# Editing a nanobody against a bacterial 2TM effector domain

The target was a bacterial SMODS and SLOG-associating 2TM effector domain-containing protein.

Target sequence: MTGTSPEDQAKISALCREAERLEEDALYSSKGHFNAEDTWVRRNYWLGVPATALGAIAGAALVKSQPEWASAFTLLASLLTGLMTFLKPNERAAMHRAAAGQFLALRNEARFFREIELLETDRLDELPERLKALSSARNELNQKSPSIPRRAFVAARKGIKEGEATHKVDKEK

Starting nanobody: DVQLVESGGGLVQPGGSLRLSCAASESISSIYLVAWYRQGPGEQRELVAVINSNGNTLYADSVKGRFTISRDNAKNMVYLLMSNLRPEDTAVYYCNRLSGGPWGQGTQVTVSS

The two are predicted to dock like this:
Amino acid sequence: MTGTSPEDQAKISALCREAERLEEDALYSSKGHFNAEDTWVRRNYWLGVPATALGAIAGAALVKSQPEWASAFTLLASLLTGLMTFLKPNERAAMHRAAAGQFLALRNEARFFREIELLETDRLDELPERLKALSSARNELNQKSPSIPRRAFVAARKGIKEGEATHKVDKEK
Amino acid sequence: DVQLVESGGGLVQPGGSLRLSCAASESISSIYLVAWYRQGPGEQRELVAVINSNGNTLYADSVKGRFTISRDNAKNMVYLLMSNLRPEDTAVYYCNRLSGGPWGQGTQVTVSS
């Protein structure tokens, strides 16, 4: 094993701390995107199922010679279908699912850095550059990913807040 | 907040052996890297050994070949087996997360004839 001068010890501890922060940030973002995906899946159901049902009801009204009711249900079904075309809830859900997966992969890379790379002999000088690459990947994902809705953000924050209140990296303070 | 409590210190003669224990208040598996440190009289606290979740280890050069760190996730324990002890190993030994955290009281190890 390489030497453990006071400077090397402080560097290793700082690298571990930053990797843990990156891992937690990536996990937070992943959970936020999974929550947003769930929201858009529900919106797709609440628009699509009523639209289909109203279309079926409009057909029944037409068979029973009730054209005023058939027209009303058709109009309402068309408005719901138009709203789905505008909002594209399936596409938004898929975008969030993809982002969630990418952040989870980043979290796993940060964990590998912390668990394996951090302990490798004679690579101490290379570790800051490796960590910077992971941080850059996080920043790229944040820029490319769809925005996390405020409600999904709050739900993800609440789940992590217990860990942040006992956040291992910040306990020294 | 996971508490880490050190124990197993004592007085031992040069060349002797001693095993230190670090007990976690919660599952040790949530603490990914655990480290042993020591602080001698009038000295800065220094890293002695590190163990990760998979059992990979890192040792300070001053203790390499004499100390062995191990972990038992089922018992929520991390151990430091100190062999061939020398008077310069006299210190208060601490167990903590490598990333940092609250320090415990430590356990005193004294090596003298």

The site combined two helical stretches of the target, P6 to E20 and R111 to L119, with loop residues near them. It offered hydrophobic surface at I12, C16 and L119, alongside charged R17, E20, R114 and E115. The nanobody faced the first stretch mainly with CDR3 and the second with CDR1 and CDR2.

Every structure and outcome here was computed, and nothing was measured. Numbering runs sequentially along each chain, without an antibody scheme. Each candidate was made from and compared with the working design, the best so far.

## N52→T + P102→K

In CDR2, N52 hydrogen-bonded to the target's E115 backbone and packed against E115 and L119. P102, in CDR3, had no steady contact. Predicted affinity fell sharply, and no reliable pose emerged. Either the shorter threonine or the loss of a loop-stiffening proline could have been responsible.

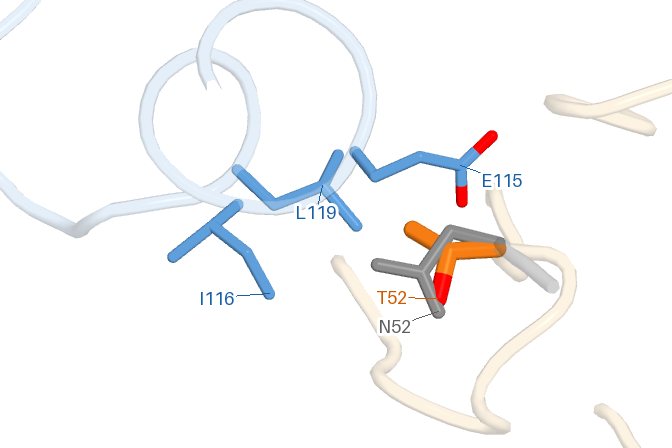
N52→T overlaid on the earlier pose near E115 and L119, with the old side chain gray, the new one orange and target residues blue. These views use one predicted model apiece and draw its polar contacts as dashes; only those that persist from model to model count as bonds in the text.

## R97→E + S99→T

Both edits lay in CDR3. R97 only grazed the target's K168 and V169, while S99 packed against C16 and R17 and hydrogen-bonded to R17 and E20. Computed binding went far down, leaving no trustworthy placement. Threonine's extra methyl may have crowded the helix, or the charge reversal may have disturbed the loop.

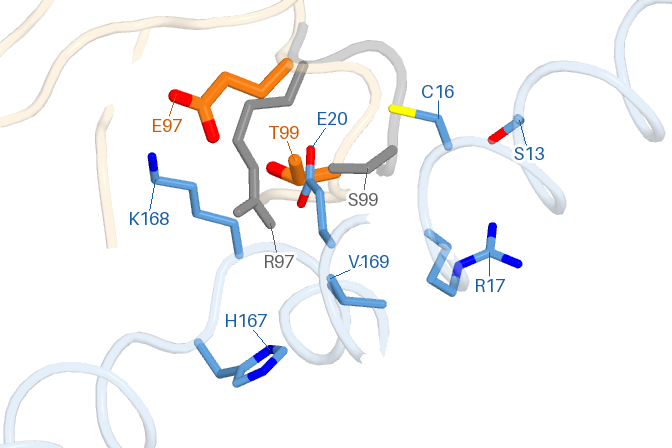
R97→E + S99→T overlaid on the earlier pose, with target C16, R17, E20 and K168.

## R97→N + G100→M

This candidate changed R97 together with G100, which brushed the target's S13 and E172. Predicted affinity dropped steeply, and the complex was left uncertain. Such light contacts hardly explain that, though glycine can allow turns that other residues resist.

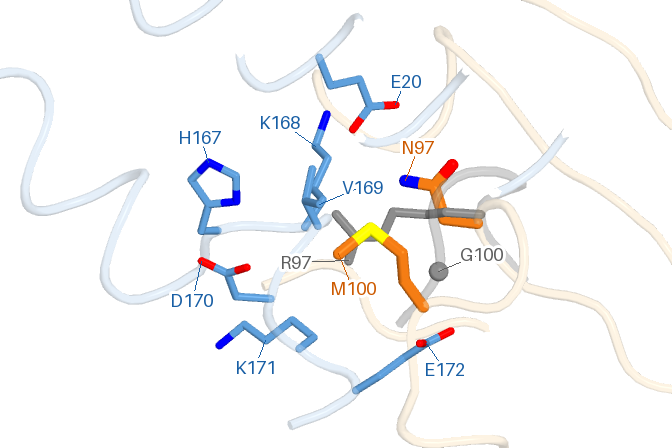
R97→N + G100→M overlaid on the earlier pose, near target E20, K168 and E172.

## V50→P + L58→G

In CDR2, L58 packed against the target's L119, which V50 barely reached. A large loss of computed binding followed, with no dependable pose. Glycine removes the hydrophobic side chain and proline can disrupt a strand, so both were plausible causes.

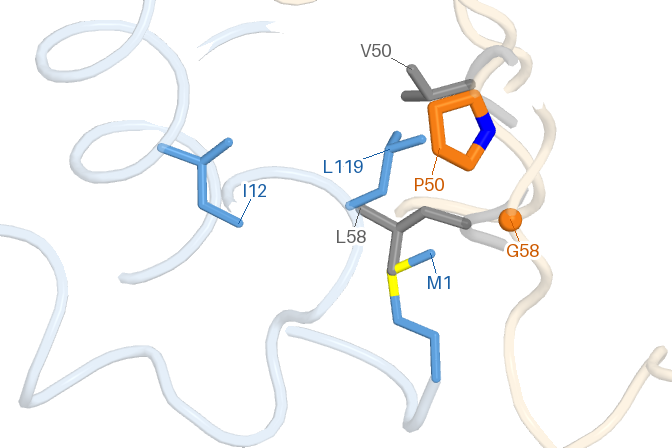
V50→P + L58→G, with target M1, I12 and L119.

## S99→Q + P102→V

S99 sat against the target's C16, R17 and E20, while P102 made no lasting contact. Predicted affinity fell a long way, and the nanobody could not be placed with confidence. Glutamine may have been too long for serine's spot, although the proline was lost too.

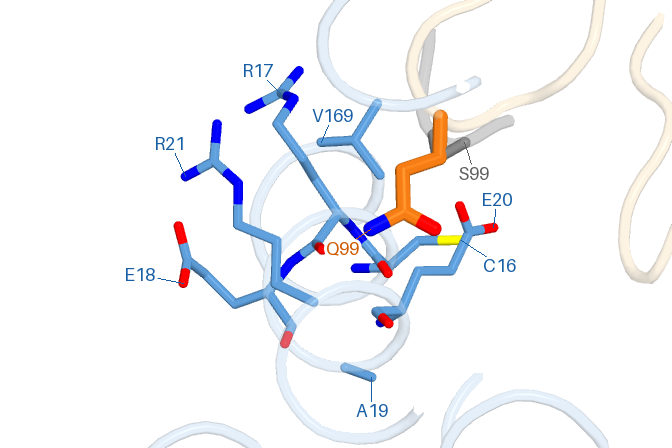
S99→Q overlaid on the earlier pose, beside target C16, R17 and E20.

## S30→M + Y59→R + L98→M

CDR3's L98 packed against the target's I12 and C16, its backbone bonding to S13. Y59 in CDR2 skimmed T2 and T4, and S30 in CDR1 had no steady partner. Computed binding went down heavily, without a credible pose. Flexible methionine might fill the hydrophobic patch less well than leucine, but its effect was not isolated.

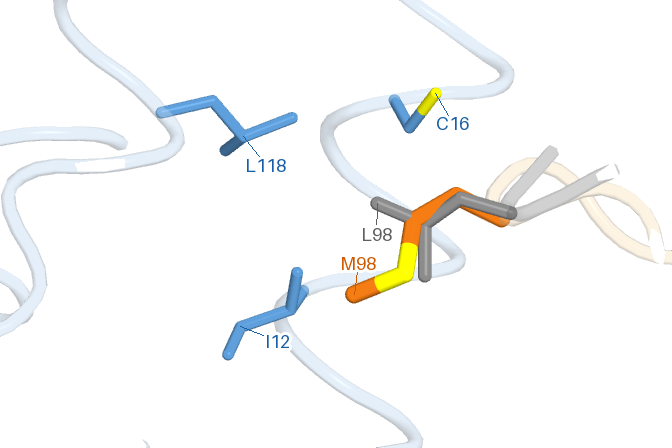
L98→M, with target I12, C16 and L118.

## L58→P + G100→K

L58 rested on the target's L119, and G100 lightly touched S13 and E172. The candidate lost much of its predicted affinity and had no settled pose. Proline would shorten the reach toward L119, while lysine would add bulk and charge to CDR3.

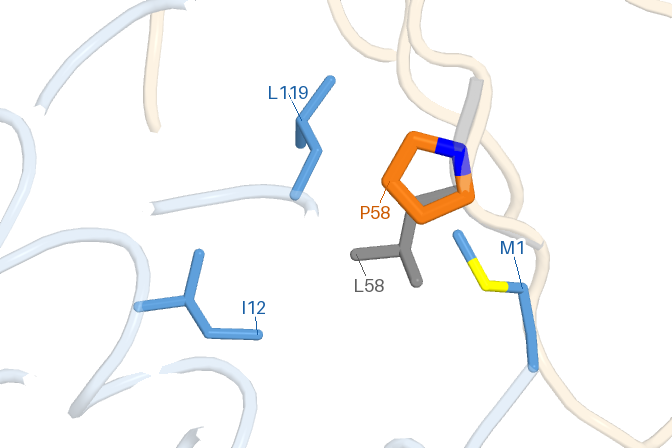
L58→P overlaid on the earlier pose, near target I12 and L119.

## N52→H + S53→E

These CDR2 neighbours both hydrogen-bonded to the target's E115, S53 through side chain and backbone alike. Down went computed binding, by a wide margin, and no firm pose remained. A glutamate beside E115 would probably be repelled, and histidine may have been too bulky.

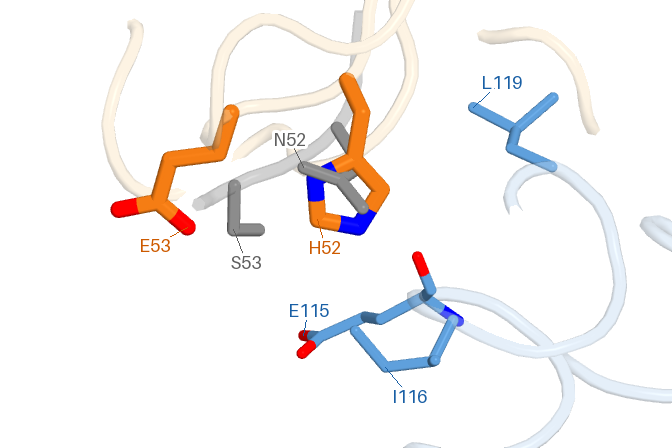
N52→H + S53→E, with target E115, I116 and L119.

## V34→I + N52→T + S53→V

V34, in CDR1, had no steady target contact, whereas N52 and S53 both held the target's E115. Predicted affinity fell greatly, and the pose was unresolved. Valine lacks serine's hydroxyl, which may have mattered in this particular combination.

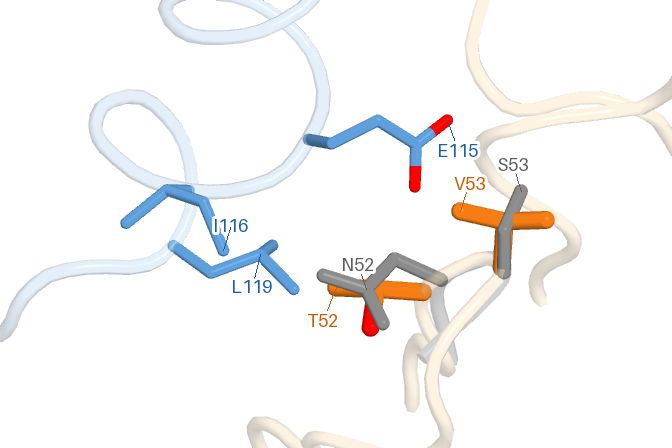
N52→T + S53→V overlaid on the earlier pose, by target E115 and L119.

## S53→K + N56→L + R97→S

S53 bonded to the target's E115, nearby N56 grazed E115, I116 and L119, and R97 brushed K168 and V169. Computed binding went down substantially, with no convincing placement. Lysine might have paired with E115, but the target's R111 and R114 were also close. The cause remained unclear.

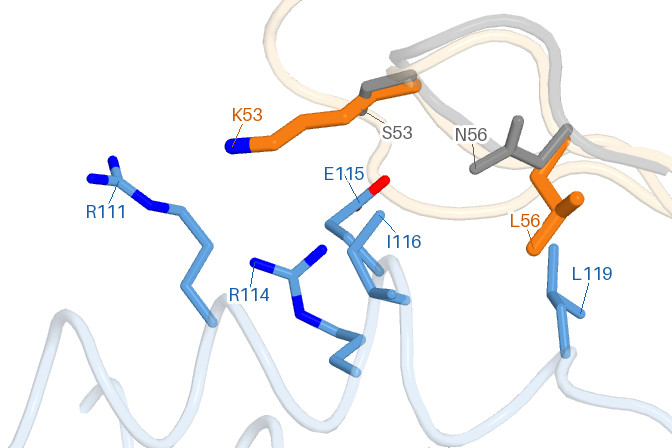
S53→K + N56→L overlaid on the earlier pose, with target R111, R114 and E115.

## V34→I + N52→T

V34 had no regular partner, and N52 bonded to the target's E115 backbone while packing against E115 and L119. Predicted affinity rose, and this became the working design.

T52 kept the packing and now hydrogen-bonded to E115's side chain, while I34 still made no steady contact. Elsewhere, the nanobody's Y32 gained packing against E20, and the backbones of N54 and S99 gained bonds to E115 and S13, respectively.

Threonine plausibly suited this spot by offering a hydroxyl to the acid and a methyl to the hydrophobic surface, though I34 may have helped from within the fold. The result also pointed to P102→K and S53→V as liabilities in the earlier T52 candidates.

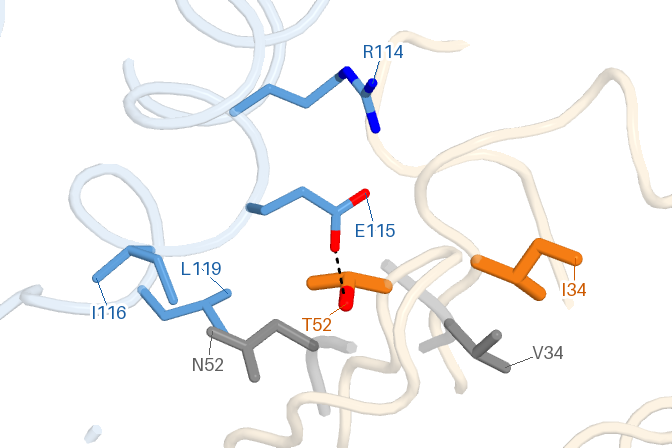
V34→I + N52→T, with target R114, E115 and L119.

## T52→N + S53→P + S99→G

In the working design, T52 bonded to the target's E115, and S53 to R114 and E115. S99 packed against C16 and R17, with backbone bonds to S13 and R17. Computed binding went down drastically, and no reliable complex was found. Proline cannot donate a backbone hydrogen bond and glycine offers little packing, so both halves of the interface may have suffered.

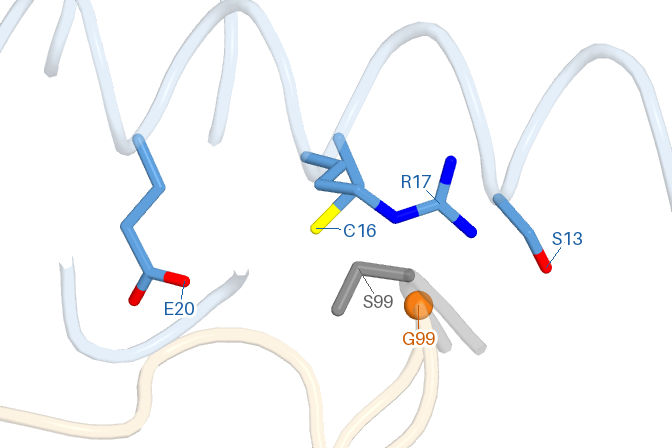
S99→G, with target S13, C16, R17 and E20.

## S27→P + Y59→V + L98→F

S27 in CDR1 had no steady contact, Y59 grazed the target's M1, and L98 lay against I12 and C16. The fall in predicted affinity was large, and the pose doubtful. Phenylalanine may have been too big for leucine's place, though either other edit could have contributed.

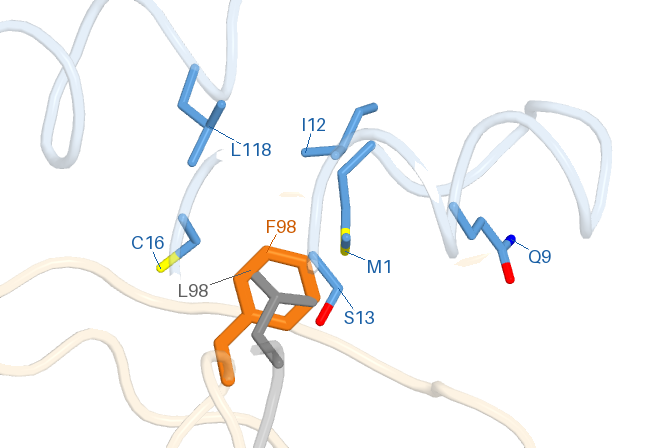
L98→F, among target M1, I12, C16 and L118.

## N56→Y + L58→F + G100→F

N56 bonded to the target's E115 backbone, L58 packed against M1 and L119, and G100 barely met S13. Computed binding sank a long way, with no clear pose. The aromatic rings may have crowded the interface, and tyrosine would struggle to reproduce asparagine's short bond.

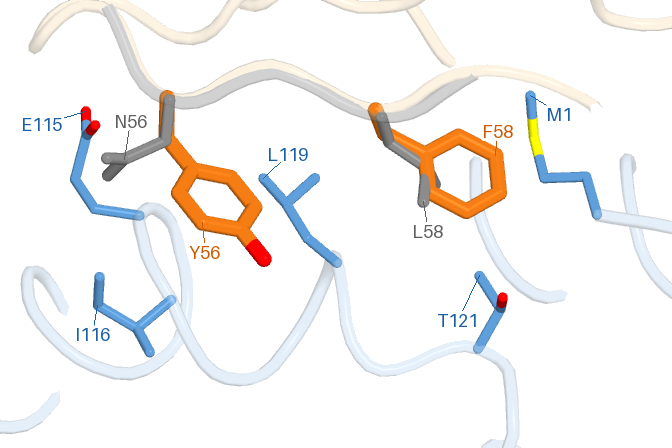
N56→Y + L58→F overlaid on the earlier pose, near target M1, E115 and L119.

## S29→F + L33→I + S53→V

In CDR1, S29 had no steady contact and L33 packed against the target's C16 and R114. S53 hydrogen-bonded to R114 and E115. Computed binding went up, and all these edits were carried forward.

I33 kept leucine's partners, and F29 found no steady ones. V53 lost serine's side-chain bonds but retained the backbone bond to E115, while the nanobody's N56 gained a bond to that glutamate's side chain.

S53→V had accompanied a large predicted loss before, and the only additions here were F29 and I33. Perhaps they reshaped CDR1 enough to accommodate valine, but the contacts did not settle why.

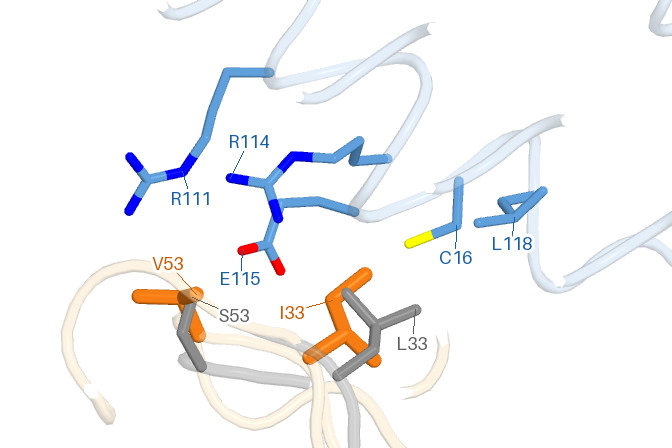
L33→I + S53→V, with target C16, R114 and E115.

## Y59→F + L98→F

Y59 now shared a backbone-to-backbone hydrogen bond with the target's M1. L98 packed against I12 and C16 and bonded to S13. Predicted affinity fell markedly.

F98 kept I12 and the S13 bond but traded C16 for M1, and F59 lost its bond, only skimming T2. The nanobody's I33 also lost C16, and framework L47 lost both its packing and its bond with Q9. The larger ring at 98 may have pushed the surfaces apart, although Y59 changed as well.

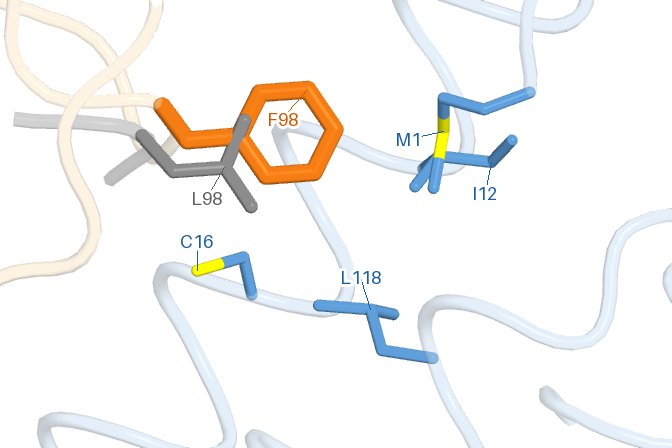
L98→F, beside target M1, I12, C16 and L118.

## The final design and what the target wants

The best design carried S29→F + L33→I + V34→I + N52→T + S53→V. Its predicted affinity was far above the start's, with moderate confidence in the modelled interface.

Final nanobody: DVQLVESGGGLVQPGGSLRLSCAASESIFSIYIIAWYRQGPGEQRELVAVITVNGNTLYADSVKGRFTISRDNAKNMVYLLMSNLRPEDTAVYYCNRLSGGPWGQGTQVTVSS

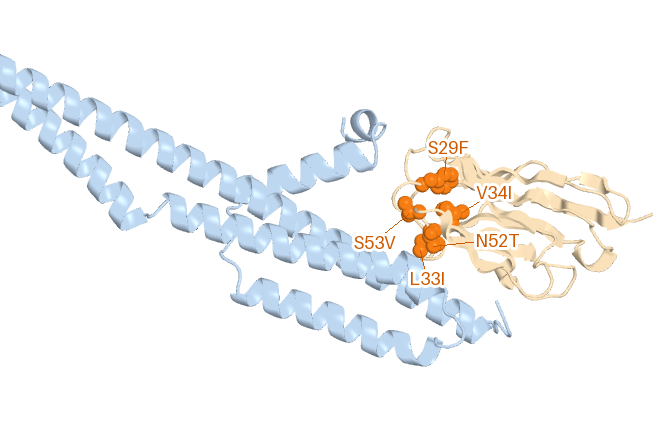
The whole final complex, with the target pale blue, the nanobody pale orange and changed side chains as orange spheres.

The predictions favor a CDR2 that surrounds the target's E115 with hydrogen bonds, from threonine at 52, asparagine at 56 and the backbones of 53 and 54. Valine at 53 was favored only alongside F29 and I33.

They also favor aliphatic packing: the nanobody's L98 on the target's I12 and C16, I33 on C16 and R114, and L58 on M1 and L119. Small, polar S99 fitted against C16, R17 and E20. At the edges, Y32 met the target's E20, L47 met Q9, and Y59 and D61 held its N-terminus.

The predictions argue against aromatic bulk at 58 or 98, charge at 53, proline in CDR2, and replacing R97, S99, G100 or P102. These edits were all tested in combinations, so each warning is provisional.